Researcher: The starting design is a 71-residue minibinder: QLSLRERFRRFREETVRKALAWFRAERKAAGLSEEEIEEELEKNRPPIFKAVYRQFKEENGLDEEEEEEEE

Its target is an EfeO-type cupredoxin-like domain-containing protein from Alicyclobacillus: MGLTTVYTSTLTAHAQVSYNVTLTDSGISPATMSASEGEPVSMTIINRGTKVHNFVLPAFFIFTSNLQPGSSTSAKFTPDKTGSFPYYSDTGGQPEPGLRGTMAVH

Computed backbone of the complex, before any changes:
């Protein structure tokens, strides 16, 4: 019975950064995302275009499923290295023209 | 109509293929030899598989299959 406060549970919710990512047929918004090494990143990704798109940030092994128009998904990772890393939407592994951005980790 | 297991297998197969192709292309453009590329790919297989599984769980709402160690 003494194991009540198991986890102040609610870990400090302030330990992460969140982004709303929008895919269109012509681009990805935001075109730049920032993060800190060691700080969890959470992304909510929605396809507002008319074509199928996805979200790929390969340097941190993020590869989402293909999203139908209007669909959304999420992706999470904790950066373990600093630098500038491209993200994009692909078709069969080929980046779609214009659908690109940069994840800057400091 | 596909089972969860079959959906995971298809997702993993497609995603791992794309990830390895990307890593190979990046290393080839950087001038690495075929032998160096294969070594790099081998080092990256484990984290790729881990990330693929994590992403599948995220997309399918599977977040308590196994809890972290309690330490």
């Amino acid at each position: 019975m003494g194991l009540t406060t198991v986890y102040t549970s609610t870990l400090t919710a302030h330990a992460q950064v969140s982004y709303n990512v929008t895919l269109t047929d012509s681009g990805i918004s935001p075109a730049t995302m920032s993060a800190s090494e060691g700080e969890p990143v959470s992304m909510t990704i929605i396809n507002r275009g008319t074509k199928v798109h996805n979200f790929v940030l390969p340097a941190f092994f993020i590869f989402t499923s293909n999203l139908q128009p209007g669909s959304s998904t999420s992706a999470k990772f904790t950066p373990d290295k600093t630098g500038s890393f491209p993200y994009y939407s692909d078709t069969g592994g080929q980046p779609e023209p214009g659908l690109r951005g940069t994840m800057a980790v400091h | 109509q596909l089972s969860l297991r079959e959906r995971f297998r298809r997702f993993r197969e497609e995603t791992v293929r794309k990830a390895l192709a990307w890593f190979r292309a990046e290393r080839k453009a950087a001038g690495l030899s075929e032998e160096e590329i294969e070594e790099e790919l081998e080092k990256n297989r484990p984290p790729i598989f881990k990330a693929v599984y994590r992403q599948f769980k995220e997309e399918n709402g599977l977040d308590e299959e196994e809890e972290e160690e309690e330490e």

How does the binder sit?

Modeller: It uses two helices. On the first, Thr15, Lys18 and Ala19 gather around target Phe63, and Trp22 rests on target Pro58. On the second, Ile48 and Ala51 cover target Phe61, while Arg54, Gln55 and Glu58 meet a target strand at Ser74 to Lys76, and binder Glu59 reaches target Ser65. All structures and binding effects here are inferred by computation, not observed.

Researcher: Binder Arg54 hydrogen-bonds to the backbone of target Lys76. Should R54P be considered a downgrade from the start?

Modeller: Yes, a large predicted downgrade. Proline makes no lasting target contact and, lacking a backbone amide hydrogen, probably disturbs the second helix too.

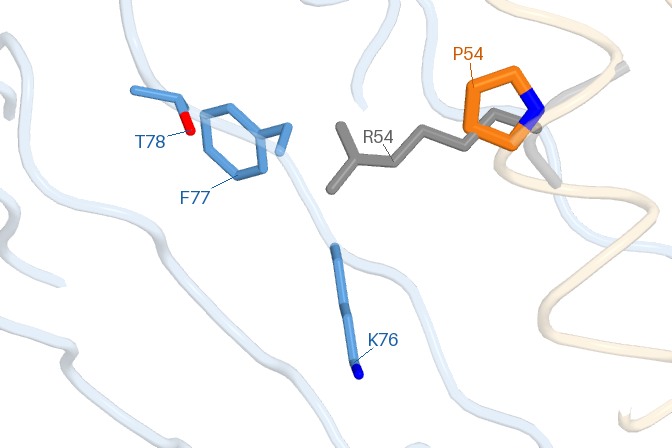
R54P near target Lys76, Phe77 and Thr78, with the old side chain gray, the new one orange and target residues blue. Throughout, dashed lines are the polar contacts of just the one model drawn; the description keeps to bonds found in a majority of the models.

Researcher: Pro47, in the binder's second helix, grazes target Phe61. Does P47L weaken the interaction?

Modeller: No, the modelled interaction tightens, and this becomes the running best. Leucine also only grazes Phe61, so contacts don't explain the gain. Replacing proline may steady the helix.

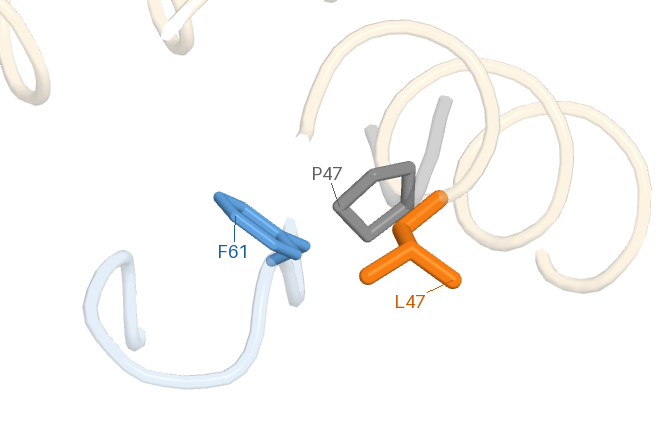
P47L beside target Phe61.

Researcher: Binder Lys18 and Ala19 lie against target Phe63, and the lysine forms a salt bridge with target Asp90. Imagine adding K18R and A19G. How would affinity compare?

Modeller: Predicted affinity is far lower. Arginine keeps the bridge and hydrogen-bonds to the backbone of target Thr64, but neither position packs against Phe63 now, and the pose shifts. Uncovering that ring may be costly.

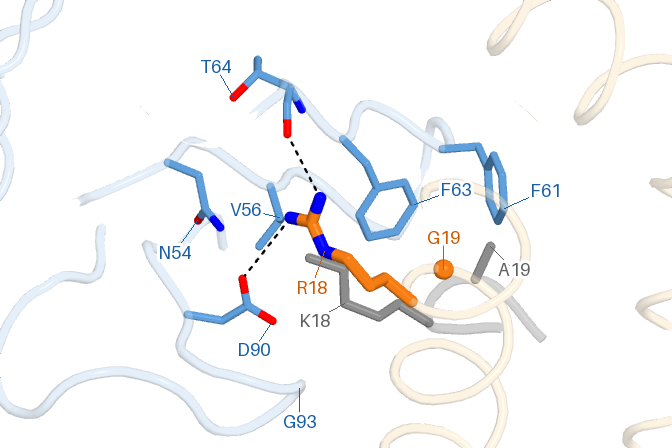
K18R and A19G with target Phe63, Thr64 and Asp90.

Researcher: Binder Ala19 touches target Phe63, and binder Leu47 skims target Phe61. Does A19G with L47K lose or gain affinity?

Modeller: It is predicted to lose a great deal. Lys47 forms a salt bridge with target Asp80, but Gly19 hardly reaches Phe63, and binder Arg27 approaches the like-charged target Lys81. Glycine may sacrifice both packing and helix stability.

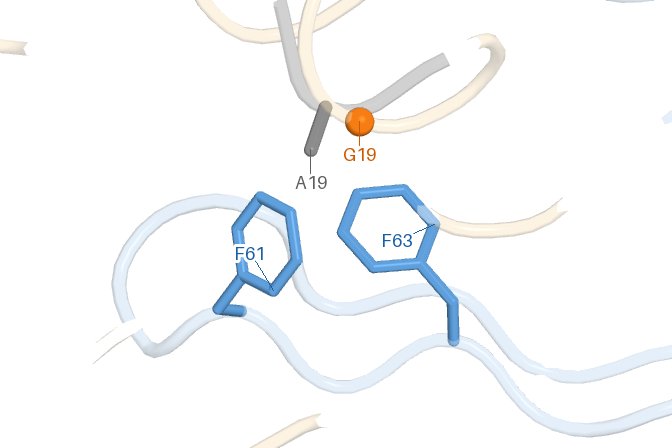
A19G beside target Phe61 and Phe63.

Researcher: Binder Phe11, on the first helix, rests on target Ser65. Is F11D, together with L47K, likely to hurt?

Modeller: Yes, it is expected to hurt badly. Neither new residue holds a target contact, and binder Glu58 stops packing on target Ser74. A short, charged aspartate is probably a poor substitute for the ring.

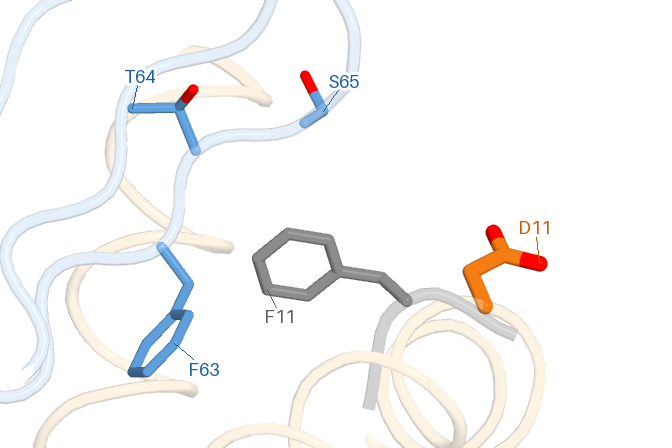
F11D near target Phe63, Thr64 and Ser65.

Researcher: Binder Glu58 hydrogen-bonds to target Ser74 and pairs with target Lys76, while binder Ala19 meets target Phe63. Is A19P with E58D a downgrade?

Modeller: Yes, a severe one in the prediction. No reliable pose emerges, so there are no contacts to interpret. Proline within the first helix is a plausible cause, though the shorter acid could contribute.

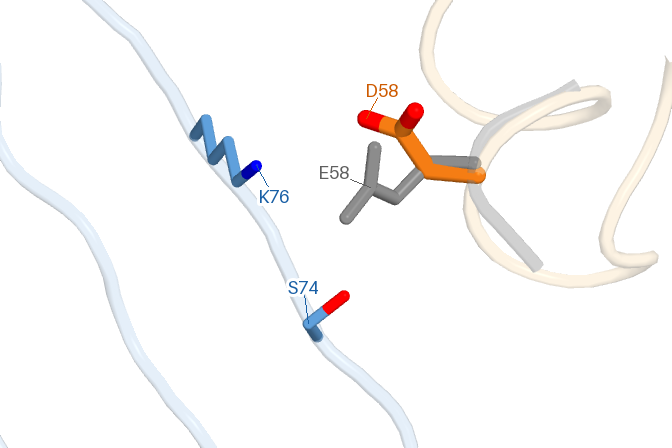
E58D with target Ser74 and Lys76, the variant laid onto the earlier design's pose.

Researcher: Binder Trp22 lies on target Pro58 and Ala59. Does W22Q weaken the interaction when E58L also replaces that glutamate?

Modeller: Yes, predicted binding weakens sharply, and again the binder cannot be placed with confidence. Losing the broad aromatic surface may matter, but this variant doesn't separate the two mutations.

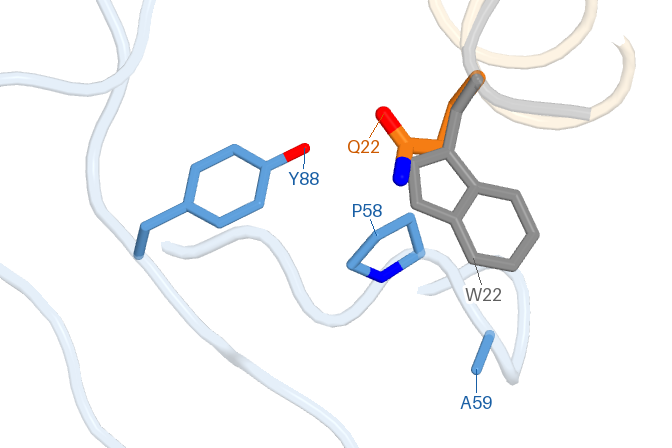
W22Q with target Pro58, Ala59 and Tyr88, the variant laid onto the earlier design's pose.

Researcher: Imagine changing only the binder's leucine near target Phe61 and its glutamate at target Ser74 and Lys76, through L47K and E58L. How would affinity compare?

Modeller: Computed affinity is higher, and both mutations carry forward. Lys47 lies against Phe61 and bridges to target Asp80, while Leu58 trades polar bonds for packing on target Ala75 and Lys76. Lysine's greasy stem and charged tip seem suited to a ring beside an acid. Both mutations appeared in losing variants, which casts suspicion on their earlier partners.

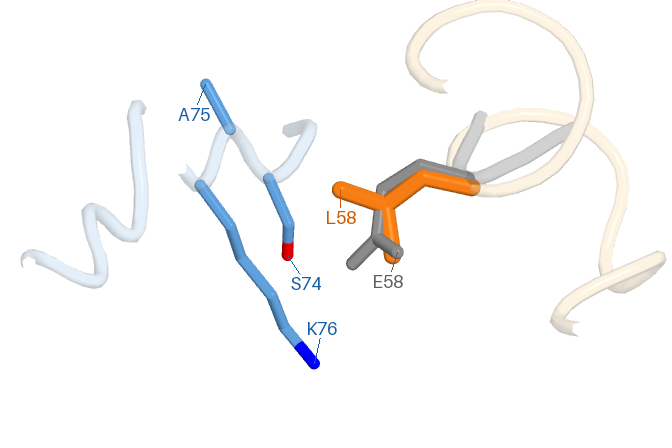
E58L beside target Ser74, Ala75 and Lys76.

Researcher: Binder Lys18 still pairs with target Asp90 and, like binder Ala19, touches target Phe63. On this running best, does K18R with A19G lose or gain affinity?

Modeller: It again loses heavily in the prediction. This time arginine keeps both the ring contact and the salt bridge, while glycine only brushes the ring. That points toward the missing alanine methyl group without isolating it.

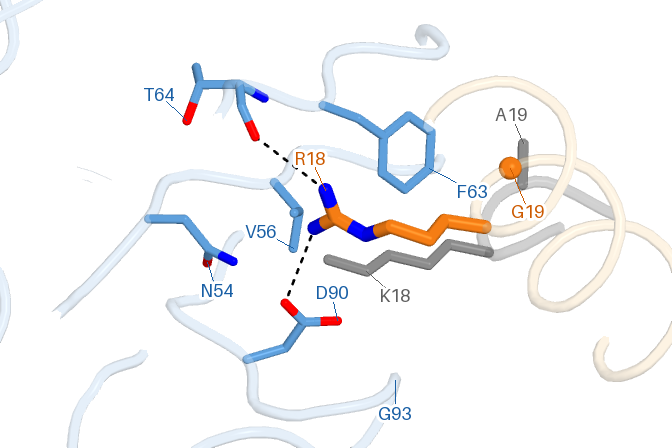
K18R and A19G among target Phe63, Thr64, Asp90 and Gly93.

Researcher: Is W22H alone likely to hurt, given that the binder's tryptophan sits on target Pro58 and Ala59?

Modeller: Yes, the predicted harm is large. The binder adopts a different pose, with His22 against target Phe61 and Phe77. A smaller, more polar ring apparently cannot anchor the first helix as tryptophan does.

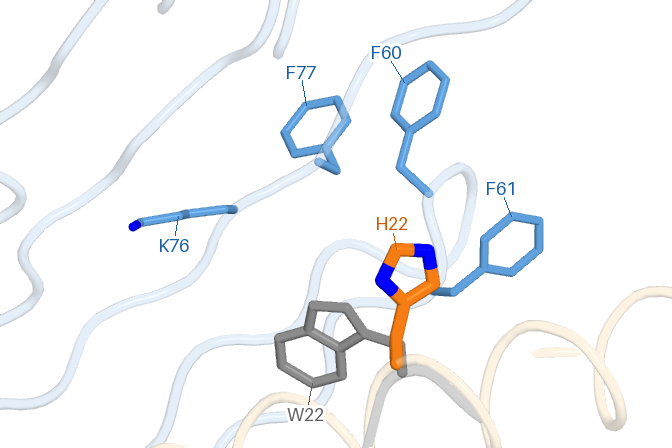
W22H with target Phe61 and Phe77, the old binder laid onto the variant's pose.

Researcher: Binder Lys18 bridges to target Asp90, and binder Glu59 hydrogen-bonds to target Ser65. Should K18Y with E59Q count as a downgrade?

Modeller: Yes, a steep computed downgrade. Gln59 keeps the Ser65 bonds. Tyr18 hydrogen-bonds to target Tyr88 but gives up the salt bridge, and binder Lys47 slips off target Phe61. Tyrosine may be too bulky here, although the contacts don't settle the cause.

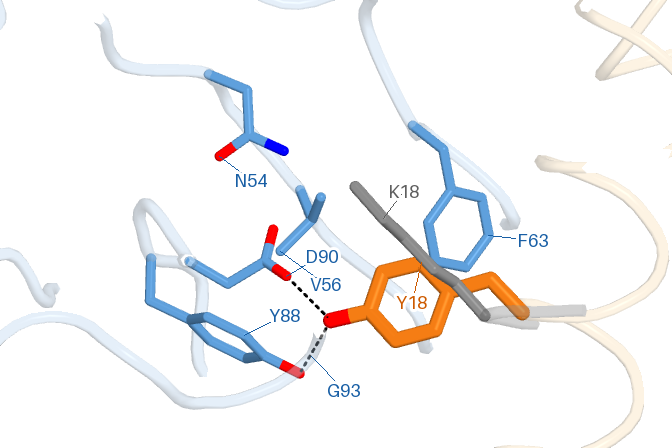
K18Y with target Phe63, Tyr88 and Asp90.

Researcher: Binder Asp63 sits in a loop with no stable target contact, unlike binder Glu59 at target Ser65. Does E59F with D63F weaken the interaction?

Modeller: Yes, the modelled interaction is much weaker, with no trustworthy pose. A phenylalanine side chain cannot make the glutamate's hydrogen bonds, which is one possible reason.

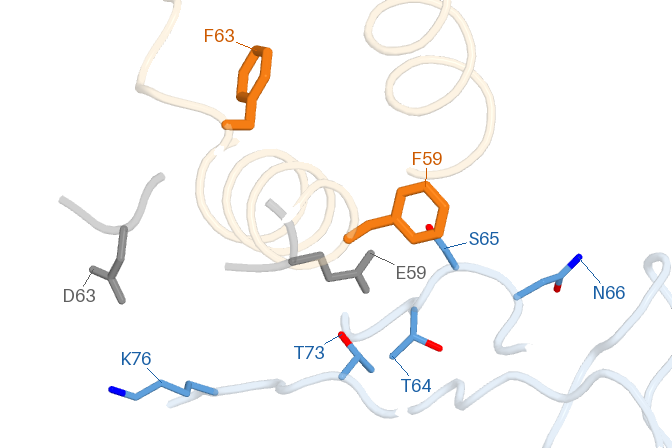
E59F and D63F near target Thr64, Ser65 and Lys76.

Researcher: Binder Ile48 covers target Phe61, and binder Arg54 now only skims target Ile62, Lys76 and Phe77. How would affinity compare after I48R and R54Y?

Modeller: It is predicted to be much lower. Arg48 still meets Phe61 and Tyr54 leans on Lys76, but binder Leu58 loses its hold on the strand. Tyrosine may displace it, or charge at binder position 48 may suit the ring poorly.

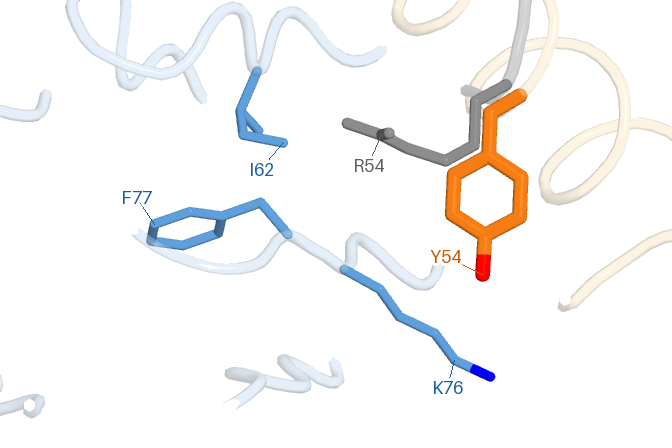
R54Y beside target Ile62, Lys76 and Phe77.

Researcher: Binder Thr15 touches target Phe63, and binder Trp22 remains on target Pro58 and Ala59. Does T15G with W22H lose or gain affinity?

Modeller: It loses much of its predicted affinity. The pose shifts, both new residues make only glancing contacts, and binder Lys18 leaves Phe63. W22H was damaging alone, so the glycine's share is unclear.

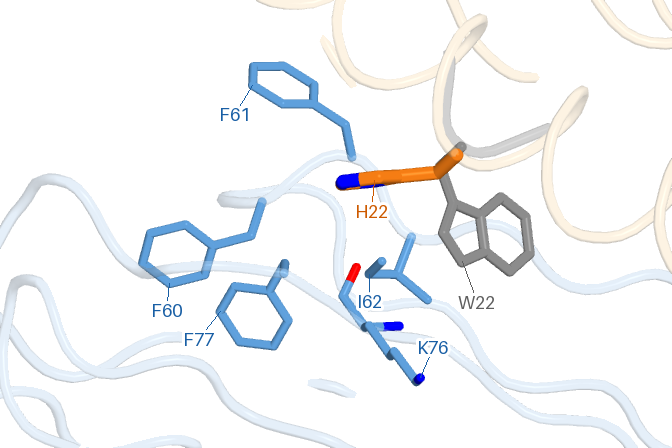
W22H with target Phe60, Phe61, Ile62 and Lys76, the old binder laid onto the variant's pose.

Researcher: Is W22H likely to hurt alongside A19G, which changes the binder's alanine on target Phe63?

Modeller: Yes, binding is expected to suffer greatly. In a different pose, His22 hydrogen-bonds to the backbone of target Lys76, and Gly19 just brushes target Phe61. Every His22 variant moves the binder, which supports tryptophan's role as an anchor.

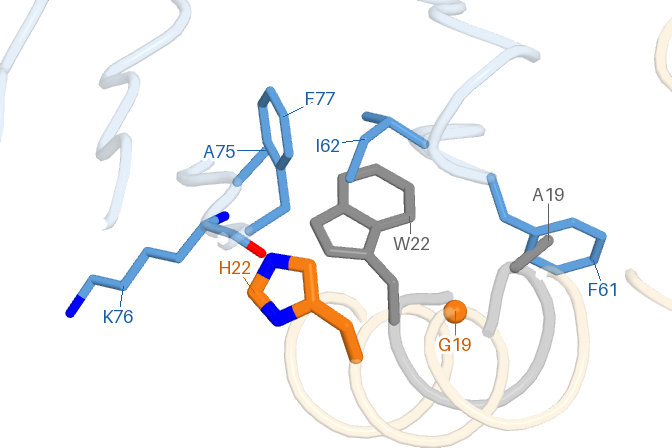
W22H and A19G with target Phe61 and Lys76, the old binder laid onto the variant's pose.

Researcher: Binder Lys47 engages target Phe61 and Asp80, while binder Arg54 lightly meets the target strand. Is K47F with R54W a downgrade?

Modeller: Yes, a major predicted downgrade. Phe47 keeps the ring contact but cannot pair with Asp80, and Trp54 scarcely reaches target Lys76. The variant seems to surrender a salt bridge for bulk that adds little packing.

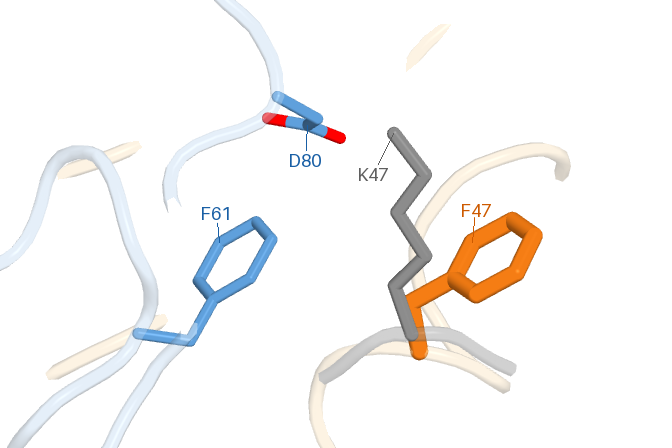
K47F beside target Phe61 and Asp80.

Researcher: Binder Gln55 touches target Thr64 and Ala75 and hydrogen-bonds to the backbone of target Ser74. Binder Leu58 covers target Ala75 and Lys76. Does Q55E with L58I weaken the interaction?

Modeller: Yes, drastically in the prediction. The binder sits differently, with Glu55 at target Phe61 and Lys81, and Ile58 without a steady partner. Glutamate cannot donate a hydrogen bond to a backbone carbonyl as glutamine can, and isoleucine's branching may also fit poorly.

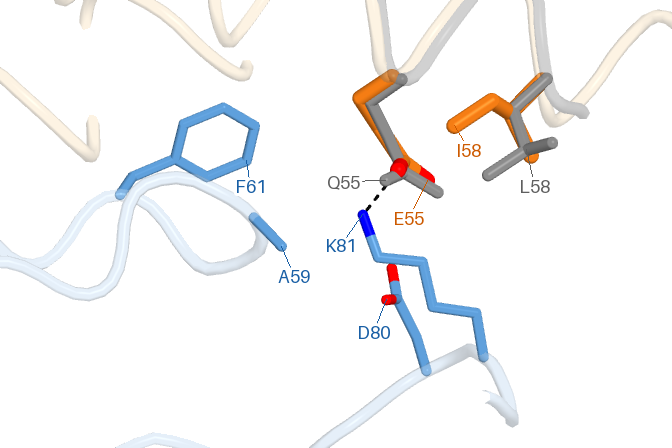
Q55E and L58I with target Phe61 and Lys81, the old binder laid onto the variant's pose.

Researcher: Binder Lys18 and Ala19 share target Phe63, with the lysine paired to target Asp90. Imagine K18H with A19L. How would affinity compare?

Modeller: Predicted affinity is higher, making this the running best. His18 stays on Phe63 and hydrogen-bonds to Asp90, while Leu19 spans target Phe61 and Phe63. Binder Trp22 leaves target Ala59 and gains target Val56, Phe63 and Tyr88, though binder Phe11 and Thr15 lose their packing. Fuller hydrophobic contact probably helps, but neither mutation can take the credit alone.

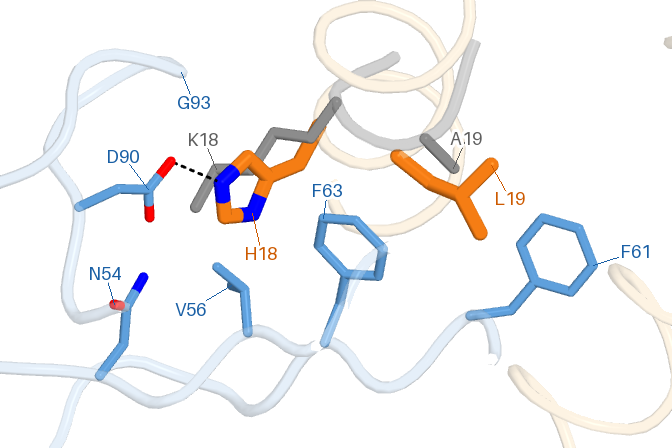
K18H and A19L with target Phe61, Phe63 and Asp90.

Researcher: Which design is best overall?

Modeller: That one, carrying K18H, A19L, P47K and E58L relative to the start. It has a confidently modelled interface and is predicted to bind far better than the starting design: QLSLRERFRRFREETVRHLLAWFRAERKAAGLSEEEIEEELEKNRPKIFKAVYRQFKLENGLDEEEEEEEE

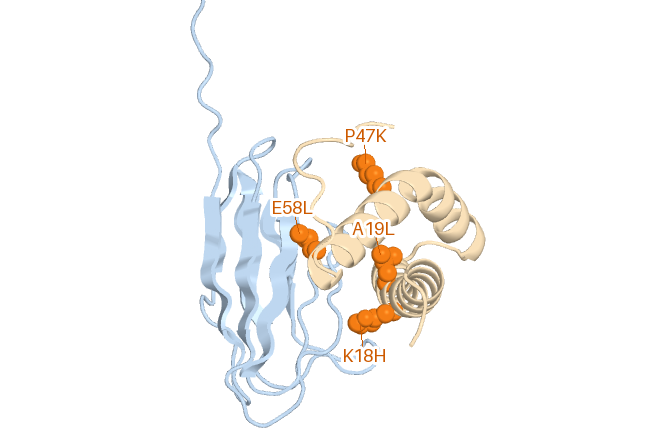
The final complex, with the target pale blue, the binder pale orange and side chains that differ from the start as orange spheres.

Researcher: What does this target want from a binder?

Modeller: The predictions favor hydrophobic cover for its loop residues Phe61 and Phe63. On the binder's first helix, that means leucine at 19, tryptophan at 22 reaching toward target Pro58 and Tyr88, and a residue at 18, such as histidine, that both packs and bonds to target Asp90.

On the second helix, they favor nonpolar residues at 48 and 51 against target Phe61, and lysine at 47 pairing with target Asp80. Further along, they favor glutamine at 55 for the backbone of target Ser74, leucine at 58 against the strand, and a hydrogen-bonding glutamate at 59 for target Ser65.

They disfavor proline within the helices and smaller polar replacements for binder Trp22. With less certainty, because those mutations came in pairs, they also argue against glycine at binder position 19, bulky aromatics at 54 and an acid at 55.